Client: The target is a DUF1292 domain-containing protein from Ezakiella, possibly just one domain.

Target sequence: MPESLAVFNESGEATNYLVQARFDLNGQEYIAISSAEDLSDELLFLRVEIDGSGNTIYTEPFPMETRKLEEKYKSIKKLLN

Starting antibody Fv: VH: EVQLVESGGGLVQPGGSLRLSCAASEFTLSKYYMSWVRQAPGKGLEWVSVIYQLGRTFYADSVKGRFTISRDNSKNTLYLQMNSLRAEDTGVYYCARGEGSAFDYWGQGTLVTVSS VL: DIQMTQSPSSLSASVGDRVTITCQASQDIEDYHNWYQQKPGKAPKLLIFDGDILATGVPSRFSASGSGTDFTFTISSLQPEDIATYYCHQYKRDPSTFGQGTRLEIK

Here is the predicted structure of the unmutated complex.
């Protein structure tokens, strides 16, 4: 079953996302997600981190990471086909 | 055409407050990271703050605790709430759209003057 | 924080001259650096991003090179409309930072 994730913006509004991939790049874990409510294949990337209490959290990557994350995702998508 | 239009600048006394707005058109503001960048008269560019696509924020140390970046996605508008203003906050404030690691579109700027 | 230092602070050159501006980062920023042009009274305009890629519509006389900490911006043949202040910029990580600027004038 496809993994889903609810992400809350700063106004408390939730958007449901489908996890399209989980992967590692240079020792940092990431997920690629797409909106479950939007039919585009527009992607967001999030870092997977552990907070001080041991909880998994998702943080927005630095702008410089996006280019490499897109390249990595395309490689993974090619393998799954 | 992508446009960014800042407003809300003006003359304010030290310790005062001001709220800047940046209206975006021809793109969905929440799909890009958005920044405020300021420029003191005759000086260089200084990055002030960013709001990322999912709402996480970051601030330059010089404004942390005094300024708040925010947005209203239904109005496609970015804001900068500036409190406890100081003379060194004087300058032109630009709204900038982030793409990759660069700012690809900038507004015309709005002037903030902090003076007695 | 990553500091960006430009040289020179200002320069004057003739139409047709080759102009070179340098920028030095206090830490390795790979190729995550950009160059902006700001004409008097105007907002900055992106010229070059990710080290050496020309933004759309930017004339080919503009170029840049470098990776790591030392970066170079070049105008191969200076034109009158190139009067501006030029800024290097890094956004490998927050806070984003700019060089102090280089003011270019025509002799």
């Amino acid at each position: 079953m496809p993994e889903s994730l609810a992400v809350f913006n700063e106004s408390g509004e939730a958007t449901n996302y489908l996890v399209q991939a989980r992967f590692d790049l240079n020792g940092q874990e990431y997920i690629a997600i797409s909106s479950a409510e939007d039919l585009s294949d527009e992607l967001l990337f999030l870092r997977v981190e552990i907070d001080g209490s041991g909880n998994t959290i998702y943080t927005e990557p630095f702008p410089m990471e996006t280019r490499k994350l897109e390249e990595k995702y395309k490689s993974i998508k090619k393998l799954l086909n | 055409e992508v446009q960014l239009v800042e407003s809300g600048g003006g003359l304010v006394q030290p310790g005062g407050s001001l709220r800047l707005s940046c209206a975006a058109s021809e793109f969905t503001l929440s799909k890009y990271y958005m920044s405020w960048v300021r420029q003191a008269p005759g000086k260089g560019l200084e990055w002030v703050s960013v709001i990322y696509q999912l709402g996480r924020t970051f601030y330059a140390d010089s404004v942390k605790g005094r300024f708040t970046i925010s947005r209203d996605n239904s109005k496609n508008t970015l804001y900068l709430q500036m409190n406890s203003l100081r003379a060194e906050d004087t300058g032109v404030y630009y709204c900038a759209r982030g793409e990759g690691s660069a700012f690809d579109y900038w507004g015309q700027g709005t002037l903030v003057t902090v003076s007695s | 924080d990553i500091q960006m230092t430009q040289s020179p602070s200002s320069l004057s050159a003739s139409v047709g001259d080759r102009v070179t501006i340098t920028c030095q980062a206090s830490q390795d920023i790979e190729d995550y650096h950009n160059w902006y042009q700001q004409k008097p009274g105007k907002a900055p305009k992106l010229l070059i991003f990710d080290g050496d890629i020309l933004a759309t519509g930017v004339p080919s006389r503009f170029s840049a090179s470098g990776s790591g900490t030392d970066f170079t911006f070049t105008i191969s043949s200076l034109q009158p409309e190139d009067i501006a202040t030029y800024y290097c910029h890094q956004y490998k990580r927050d806070p984003s930072t700019f060089g102090q600027g280089t003011r270019l004038e025509i002799k």

All structures and binding outcomes here are computed, not measured.

The first candidate has Q to A at position H:53, Y to L at L:32 and D to W at L:50, numbering sequentially along the heavy (H:) and light (L:) chains, with target residues unprefixed. H:Q53 makes a backbone hydrogen bond to E60, L:Y32 contacts M64 and R67, and L:D50 forms a salt bridge with R67. Does this weaken binding?

Consultant: Yes, it is predicted weaker, with no reliable pose. Removing an acid beside R67 may hurt, but any of the edits could be responsible. The starting design remains the reference.

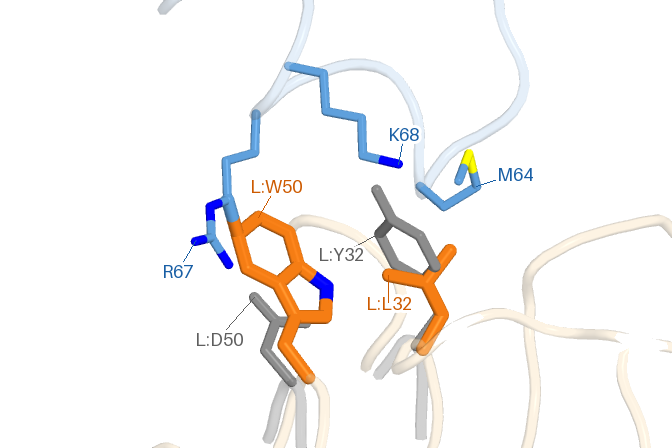
Y to L at L:32 and D to W at L:50 near M64, R67 and K68, with old side chains gray, new ones orange and target residues blue. Each close-up shows one of several predicted models, with close polar atoms joined by dashes; the text counts only contacts that most of the models share.

Client: Next come Y to D at H:33, Y to F at H:52 and L to I at H:54. Both tyrosines rest on P63, while H:L54 sits against V7, L44, L46 and E60. Should I expect binding to stay intact or change?

Consultant: Change, for the worse, in the prediction, and no dependable pose emerges. A small acid probably covers proline less well than an aromatic ring, though the edits cannot be separated.

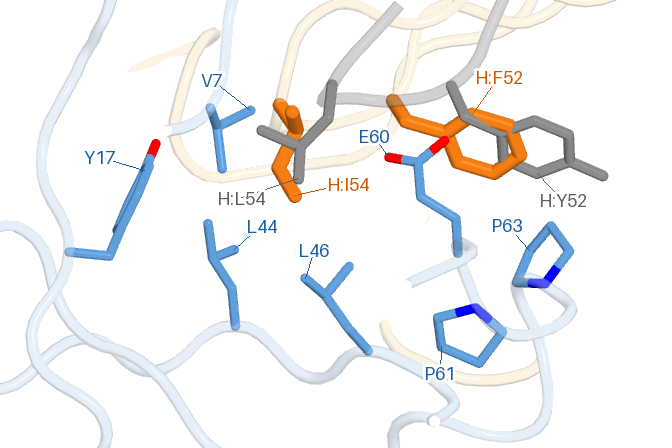
L to I at H:54 and Y to F at H:52 near V7, L44, E60 and P63.

Client: Take K to R at H:31, which grazes E42, and R to G at L:93, which has no lasting contact. Gain, loss or wash?

Consultant: A predicted wash. H:R31 forms salt bridges with D38 and E42, and L:G93 stays uninvolved. Lysine was already positive, which may limit the benefit. The reference stays.

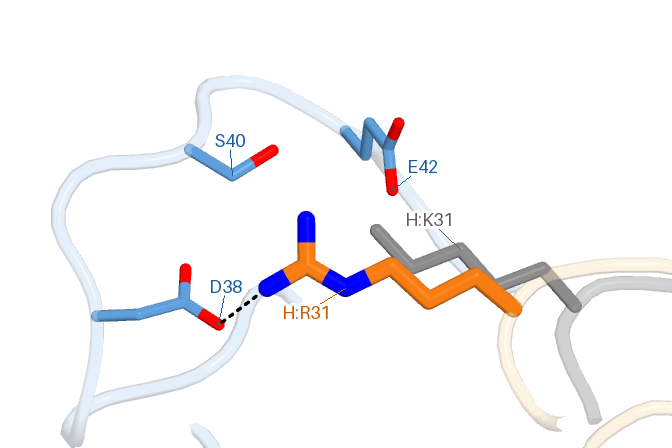
K to R at H:31 near D38, S40 and E42.

Client: Judge G to S at H:100, which brushes P63, with D to E at L:50, the partner of R67. Does binding drop?

Consultant: No, predicted binding holds steady. L:E50 keeps the salt bridge, suggesting either acid can serve, and H:S100 skims P63 and M64. Elsewhere, two backbone hydrogen bonds to E60 disappear. Neither edit is kept.

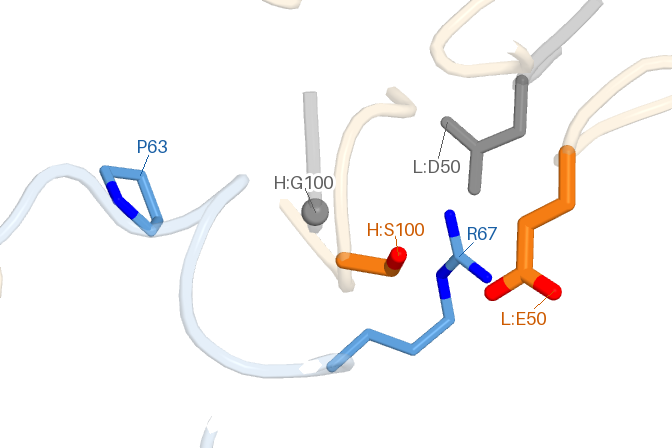
D to E at L:50 and G to S at H:100 near P63 and R67.

Client: Now K to R at H:31 joins G to L at H:98 and D to A at L:94. H:K31 grazes E42, H:G98 has no stable contact, and L:D94 lies against F62. What's the verdict?

Consultant: Favorable: stronger predicted binding, making this the reference. H:R31 pairs with D38, H:L98 settles on P63, and L:A94 lets go of F62. H:Y33 gains a hydrogen bond to the P61 backbone and H:F58 meets F62, though L:E30 loses its salt bridge with K68. Nonpolar cover for P63 plausibly helps, but no edit is isolated.

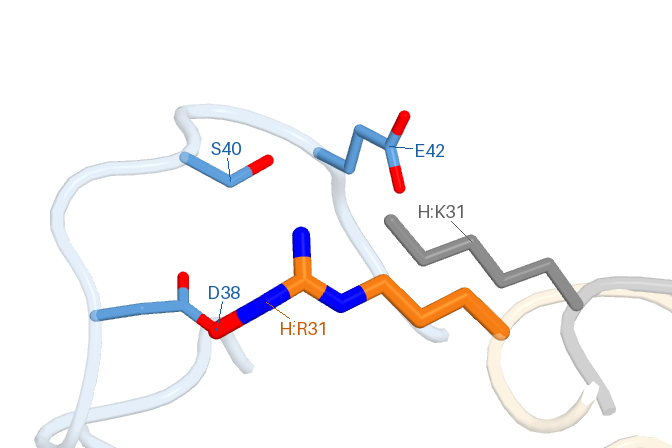
K to R at H:31 beside the target's D38, S40 and E42.

Client: Consider I to V at H:51, S to D at H:101 and Y to E at L:32. H:I51 hardly reaches E10, H:S101 hydrogen-bonds to the P63 backbone, and L:Y32 lies against M64 and R67. Is this a weaker binder?

Consultant: Yes, far weaker in the prediction, without a trustworthy pose. Two new acids near the nonpolar P63 and M64 may be costly to bury, even with R67 close by.

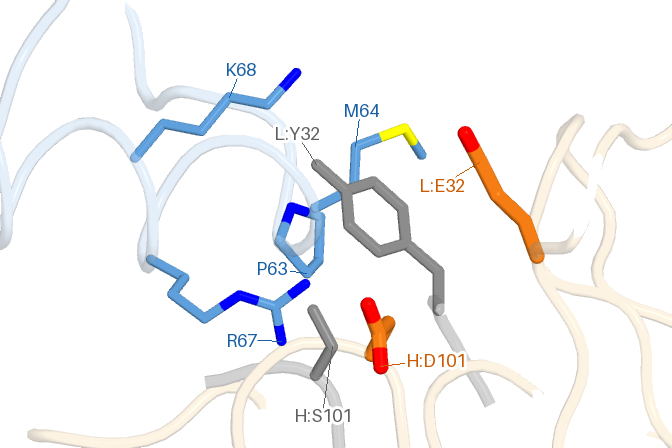
S to D at H:101 and Y to E at L:32 near P63, M64 and R67.

Client: How about R to T at H:31, which pairs with D38, and L to K at H:54, which contacts V7, L44, L46 and E60? Intact or changed?

Consultant: Changed, with much worse predicted binding and no credible pose. Threonine cannot form the salt bridge, and lysine brings charge to a largely hydrophobic patch. Either could explain it.

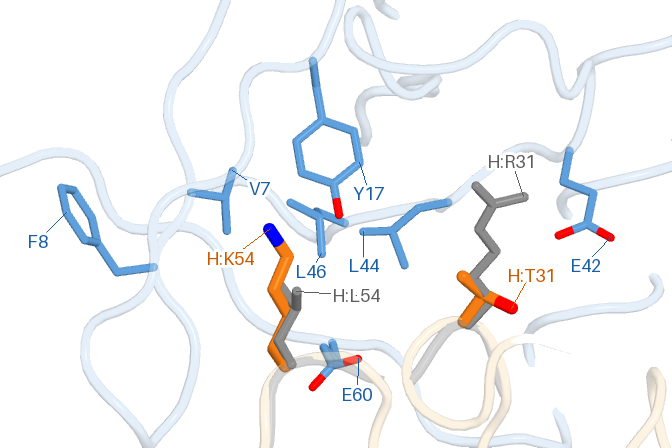
L to K at H:54 and R to T at H:31 near V7, E42, L44 and E60, with the variant laid onto the reference's pose.

Client: A quick check on Y to G at L:91 and R to G at L:93. L:Y91 lies on M64 and hydrogen-bonds to R67, while L:R93 has no regular partner. Gain, loss or wash?

Consultant: A predicted gain, and both edits enter the reference. L:G91 only brushes M64, and L:G93 makes no steady contact. H:S101 trades its bond to P63 for packing on M64, and H:R31 leans on E42, but H:E99 nears the like-charged E70. The contacts don't readily explain the gain; removing a bulky ring may let neighboring loops settle.

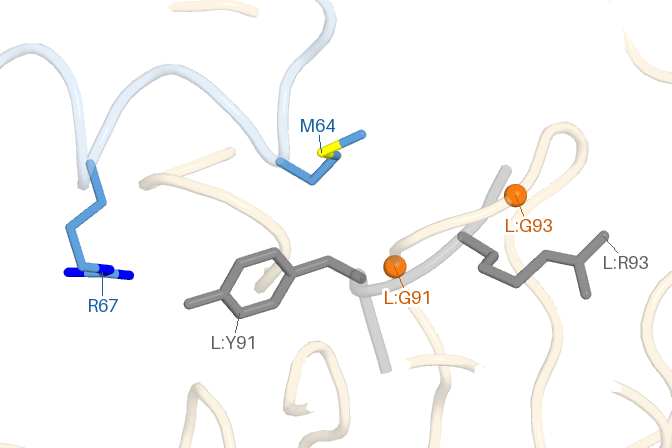
Y to G at L:91 and R to G at L:93 near M64 and R67.

Client: Judge L to Y at H:54, currently against V7, L44 and E60, with L to T at H:98, currently on P63. Does binding drop?

Consultant: Yes, it is predicted to drop sharply. H:Y54 keeps those contacts and adds Y17 and L46, but H:T98 scarcely reaches P63 and H:Q53 leaves L44. Thinner cover on P63 or crowding by tyrosine could be the cause. Touching more residues does not guarantee a better fit.

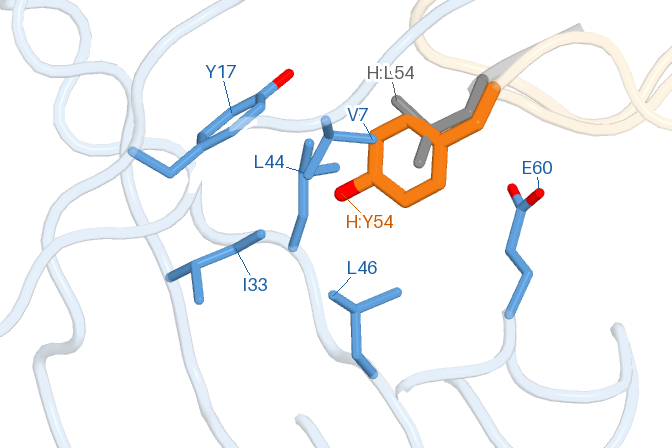
L to Y at H:54 near V7, Y17, L44, L46 and E60.

Client: What's the verdict on L to F at H:29 and Q to P at H:53? H:L29 has no lasting target contact, while H:Q53 touches L44 and makes a backbone hydrogen bond to E60.

Consultant: Favorable: binding is predicted to strengthen, so this becomes the reference. H:P53 stays on L44 without that bond, and H:F29 remains off the target. H:R31 adds L44 and a hydrogen bond to the E42 backbone, while H:Y52 gains F62. Proline may stiffen its loop and phenylalanine may support the neighboring one, but their shares are unknown.

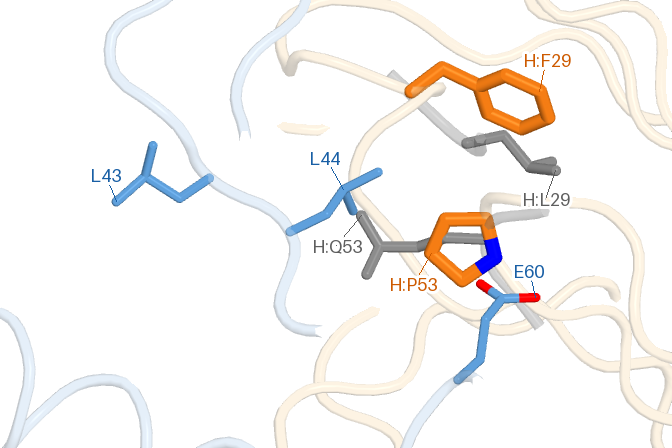
Q to P at H:53 and L to F at H:29 near L43, L44 and E60.

Client: Next are Y to H at H:52, L to V at H:54 and F to T at H:58. H:Y52 covers E60, F62 and P63, H:L54 contacts V7, Y17, L44 and E60, and H:F58 grazes F62. Does this weaken binding?

Consultant: Yes, severely, according to the prediction, and the pose is uncertain. All three side chains shrink, probably stripping nonpolar packing from the second heavy-chain binding loop.

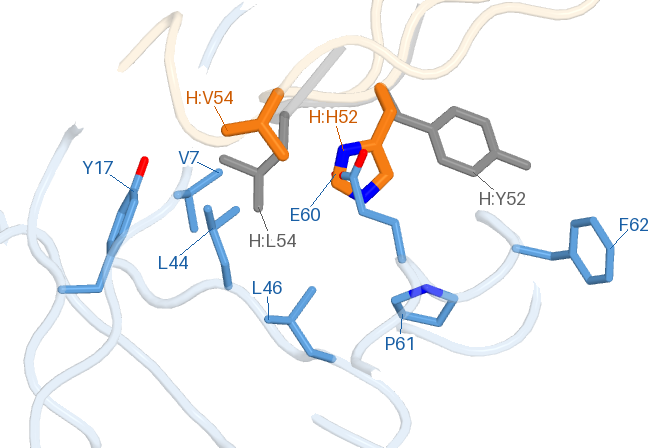
L to V at H:54 and Y to H at H:52 near V7, L44, E60 and F62, with the variant laid onto the reference's pose.

Client: Take F to Y at H:58 and K to Y at L:92, which lightly touch F62 and M64 respectively. Will binding stay intact or change?

Consultant: It is expected to stay intact. H:Y58 still only skims F62, while L:Y92 rests on M64 without evident benefit, perhaps because it is peripheral. The reference is unchanged.

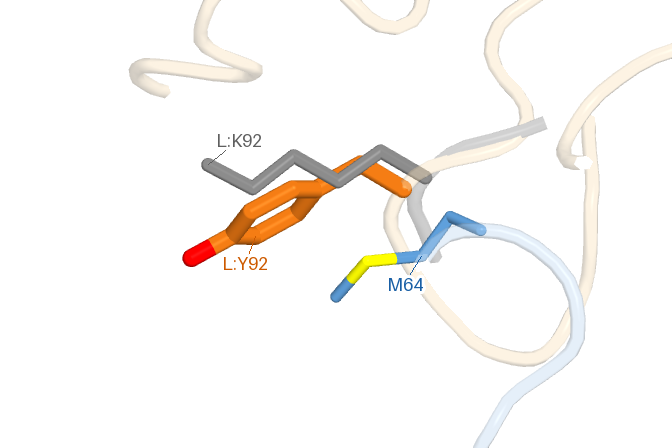
K to Y at L:92 near M64.

Client: Then G to D at H:55, which brushes E60, and G to P at H:100, which brushes P63, M64, T66 and R67. Gain, loss or wash?

Consultant: A predicted loss. H:D55 makes a backbone hydrogen bond to E60 and H:P100 presses on R67, but H:E99 and L:F49 lose their R67 contacts. Proline may distort the loop, or the added acid may sit poorly near E60.

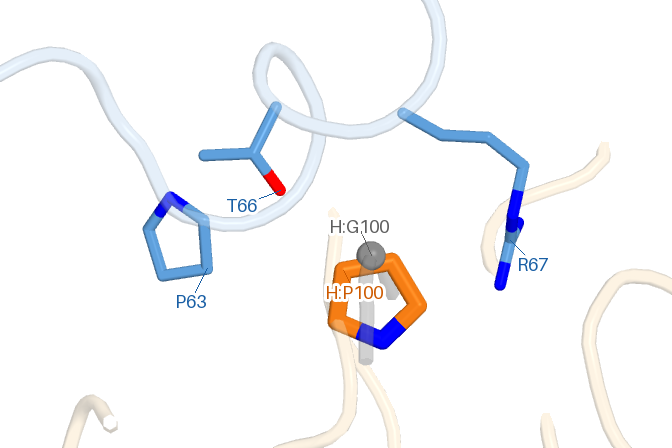
G to P at H:100 near P63, T66 and R67.

Client: Judge Y to W at H:52, L to K at H:54 and F to E at L:49. H:Y52 lies on E60, F62 and P63, H:L54 on V7, Y17, L44 and E60, and the framework residue L:F49 on R67. Does binding drop?

Consultant: Yes, steeply, in the prediction. H:W52 adds P61, but H:K54 retains only E60 and L:E49 hardly meets R67. H:R31 switches its salt bridge from D38 to E42, and H:P53 leaves L44. Abandoning the hydrophobic patch is a plausible cause, consistent with the earlier lysine there.

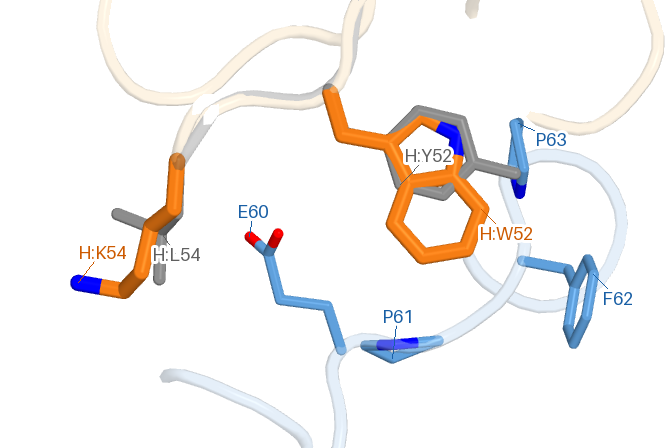
Y to W at H:52 and L to K at H:54 near E60, P61, F62 and P63, with the reference laid onto the new pose.

Client: What's the verdict on D to E at L:31 and H to V at L:33? Neither has a steady contact in the reference.

Consultant: Indifferent: no real predicted change, so neither is kept. L:E31 reaches K68 for a salt bridge, and L:V33 stays clear of the target. An exposed charge pair may gain little over contact with water.

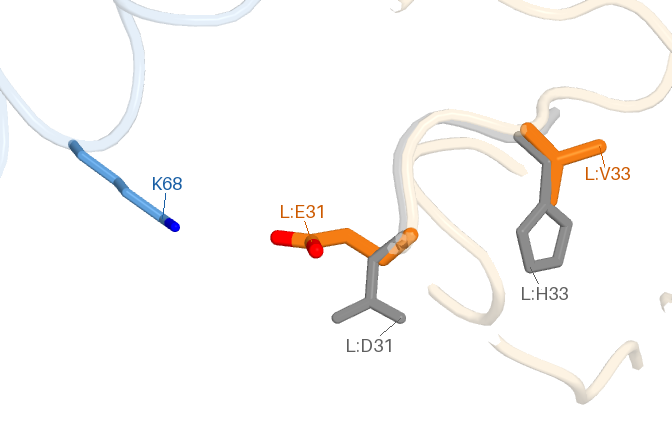
D to E at L:31 and H to V at L:33 near K68.

Client: Combine D to E at L:31, which lacks a stable partner, with K to Y at L:92, which grazes M64. Is binding weaker?

Consultant: No, predicted binding is about the same. The K68 salt bridge and M64 packing both recur, suggesting that these contacts add little even together. The reference stands.

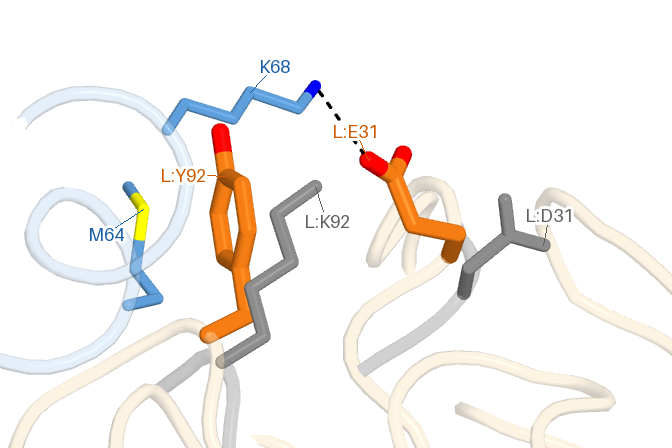
K to Y at L:92 and D to E at L:31 near M64 and K68.

Client: Consider L to G at H:98, I to V at L:29 and G to A at L:51. Only H:L98 steadily contacts the target, at P63. Intact or changed?

Consultant: Changed, with far weaker predicted binding and no convincing pose. Uncovering P63 is a likely contributor, echoing the threonine candidate, though the light-chain edits could disturb their loops.

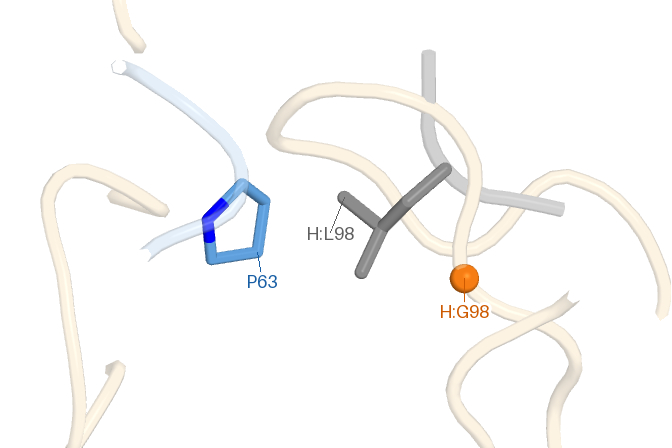
L to G at H:98 near P63.

Client: Which design comes out best overall?

Consultant: The tenth candidate, predicted to bind far better than the start, with a confidently modelled interface. It carries H:F29, H:R31, H:P53, H:L98, L:G91, L:G93 and L:A94.

Its sequence: VH: EVQLVESGGGLVQPGGSLRLSCAASEFTFSRYYMSWVRQAPGKGLEWVSVIYPLGRTFYADSVKGRFTISRDNSKNTLYLQMNSLRAEDTGVYYCARLEGSAFDYWGQGTLVTVSS VL: DIQMTQSPSSLSASVGDRVTITCQASQDIEDYHNWYQQKPGKAPKLLIFDGDILATGVPSRFSASGSGTDFTFTISSLQPEDIATYYCHQGKGAPSTFGQGTRLEIK

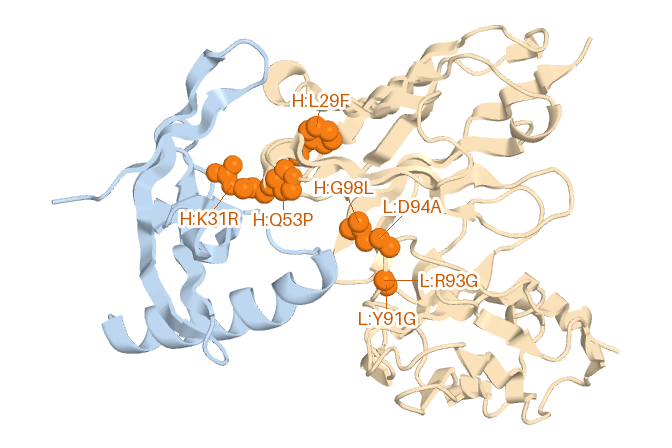
The final complex, with the target pale blue, the binder pale orange and side chains that differ from the start as orange spheres.

Client: What does this target want from a binder?

Consultant: The predictions favor nonpolar cover over P63 and its neighbors, from aromatics at H:33 and H:52, leucine at H:98 and tyrosine at L:32 against M64. They favor leucine at H:54 against V7, Y17 and L44, with its backbone bonded to E60 and proline beside it at H:53. Complementary charges flank this core: a basic residue at H:31 for D38 and E42, and an acid at L:50 for R67, which L:F49 also covers. L:91 needs no large side chain.

They disfavor added charge on the nonpolar patches, smaller side chains at H:98 and replacing H:L54, while extra contacts from L:31 and L:92 bring little. Because every candidate combines edits, these preferences for individual positions remain inferences.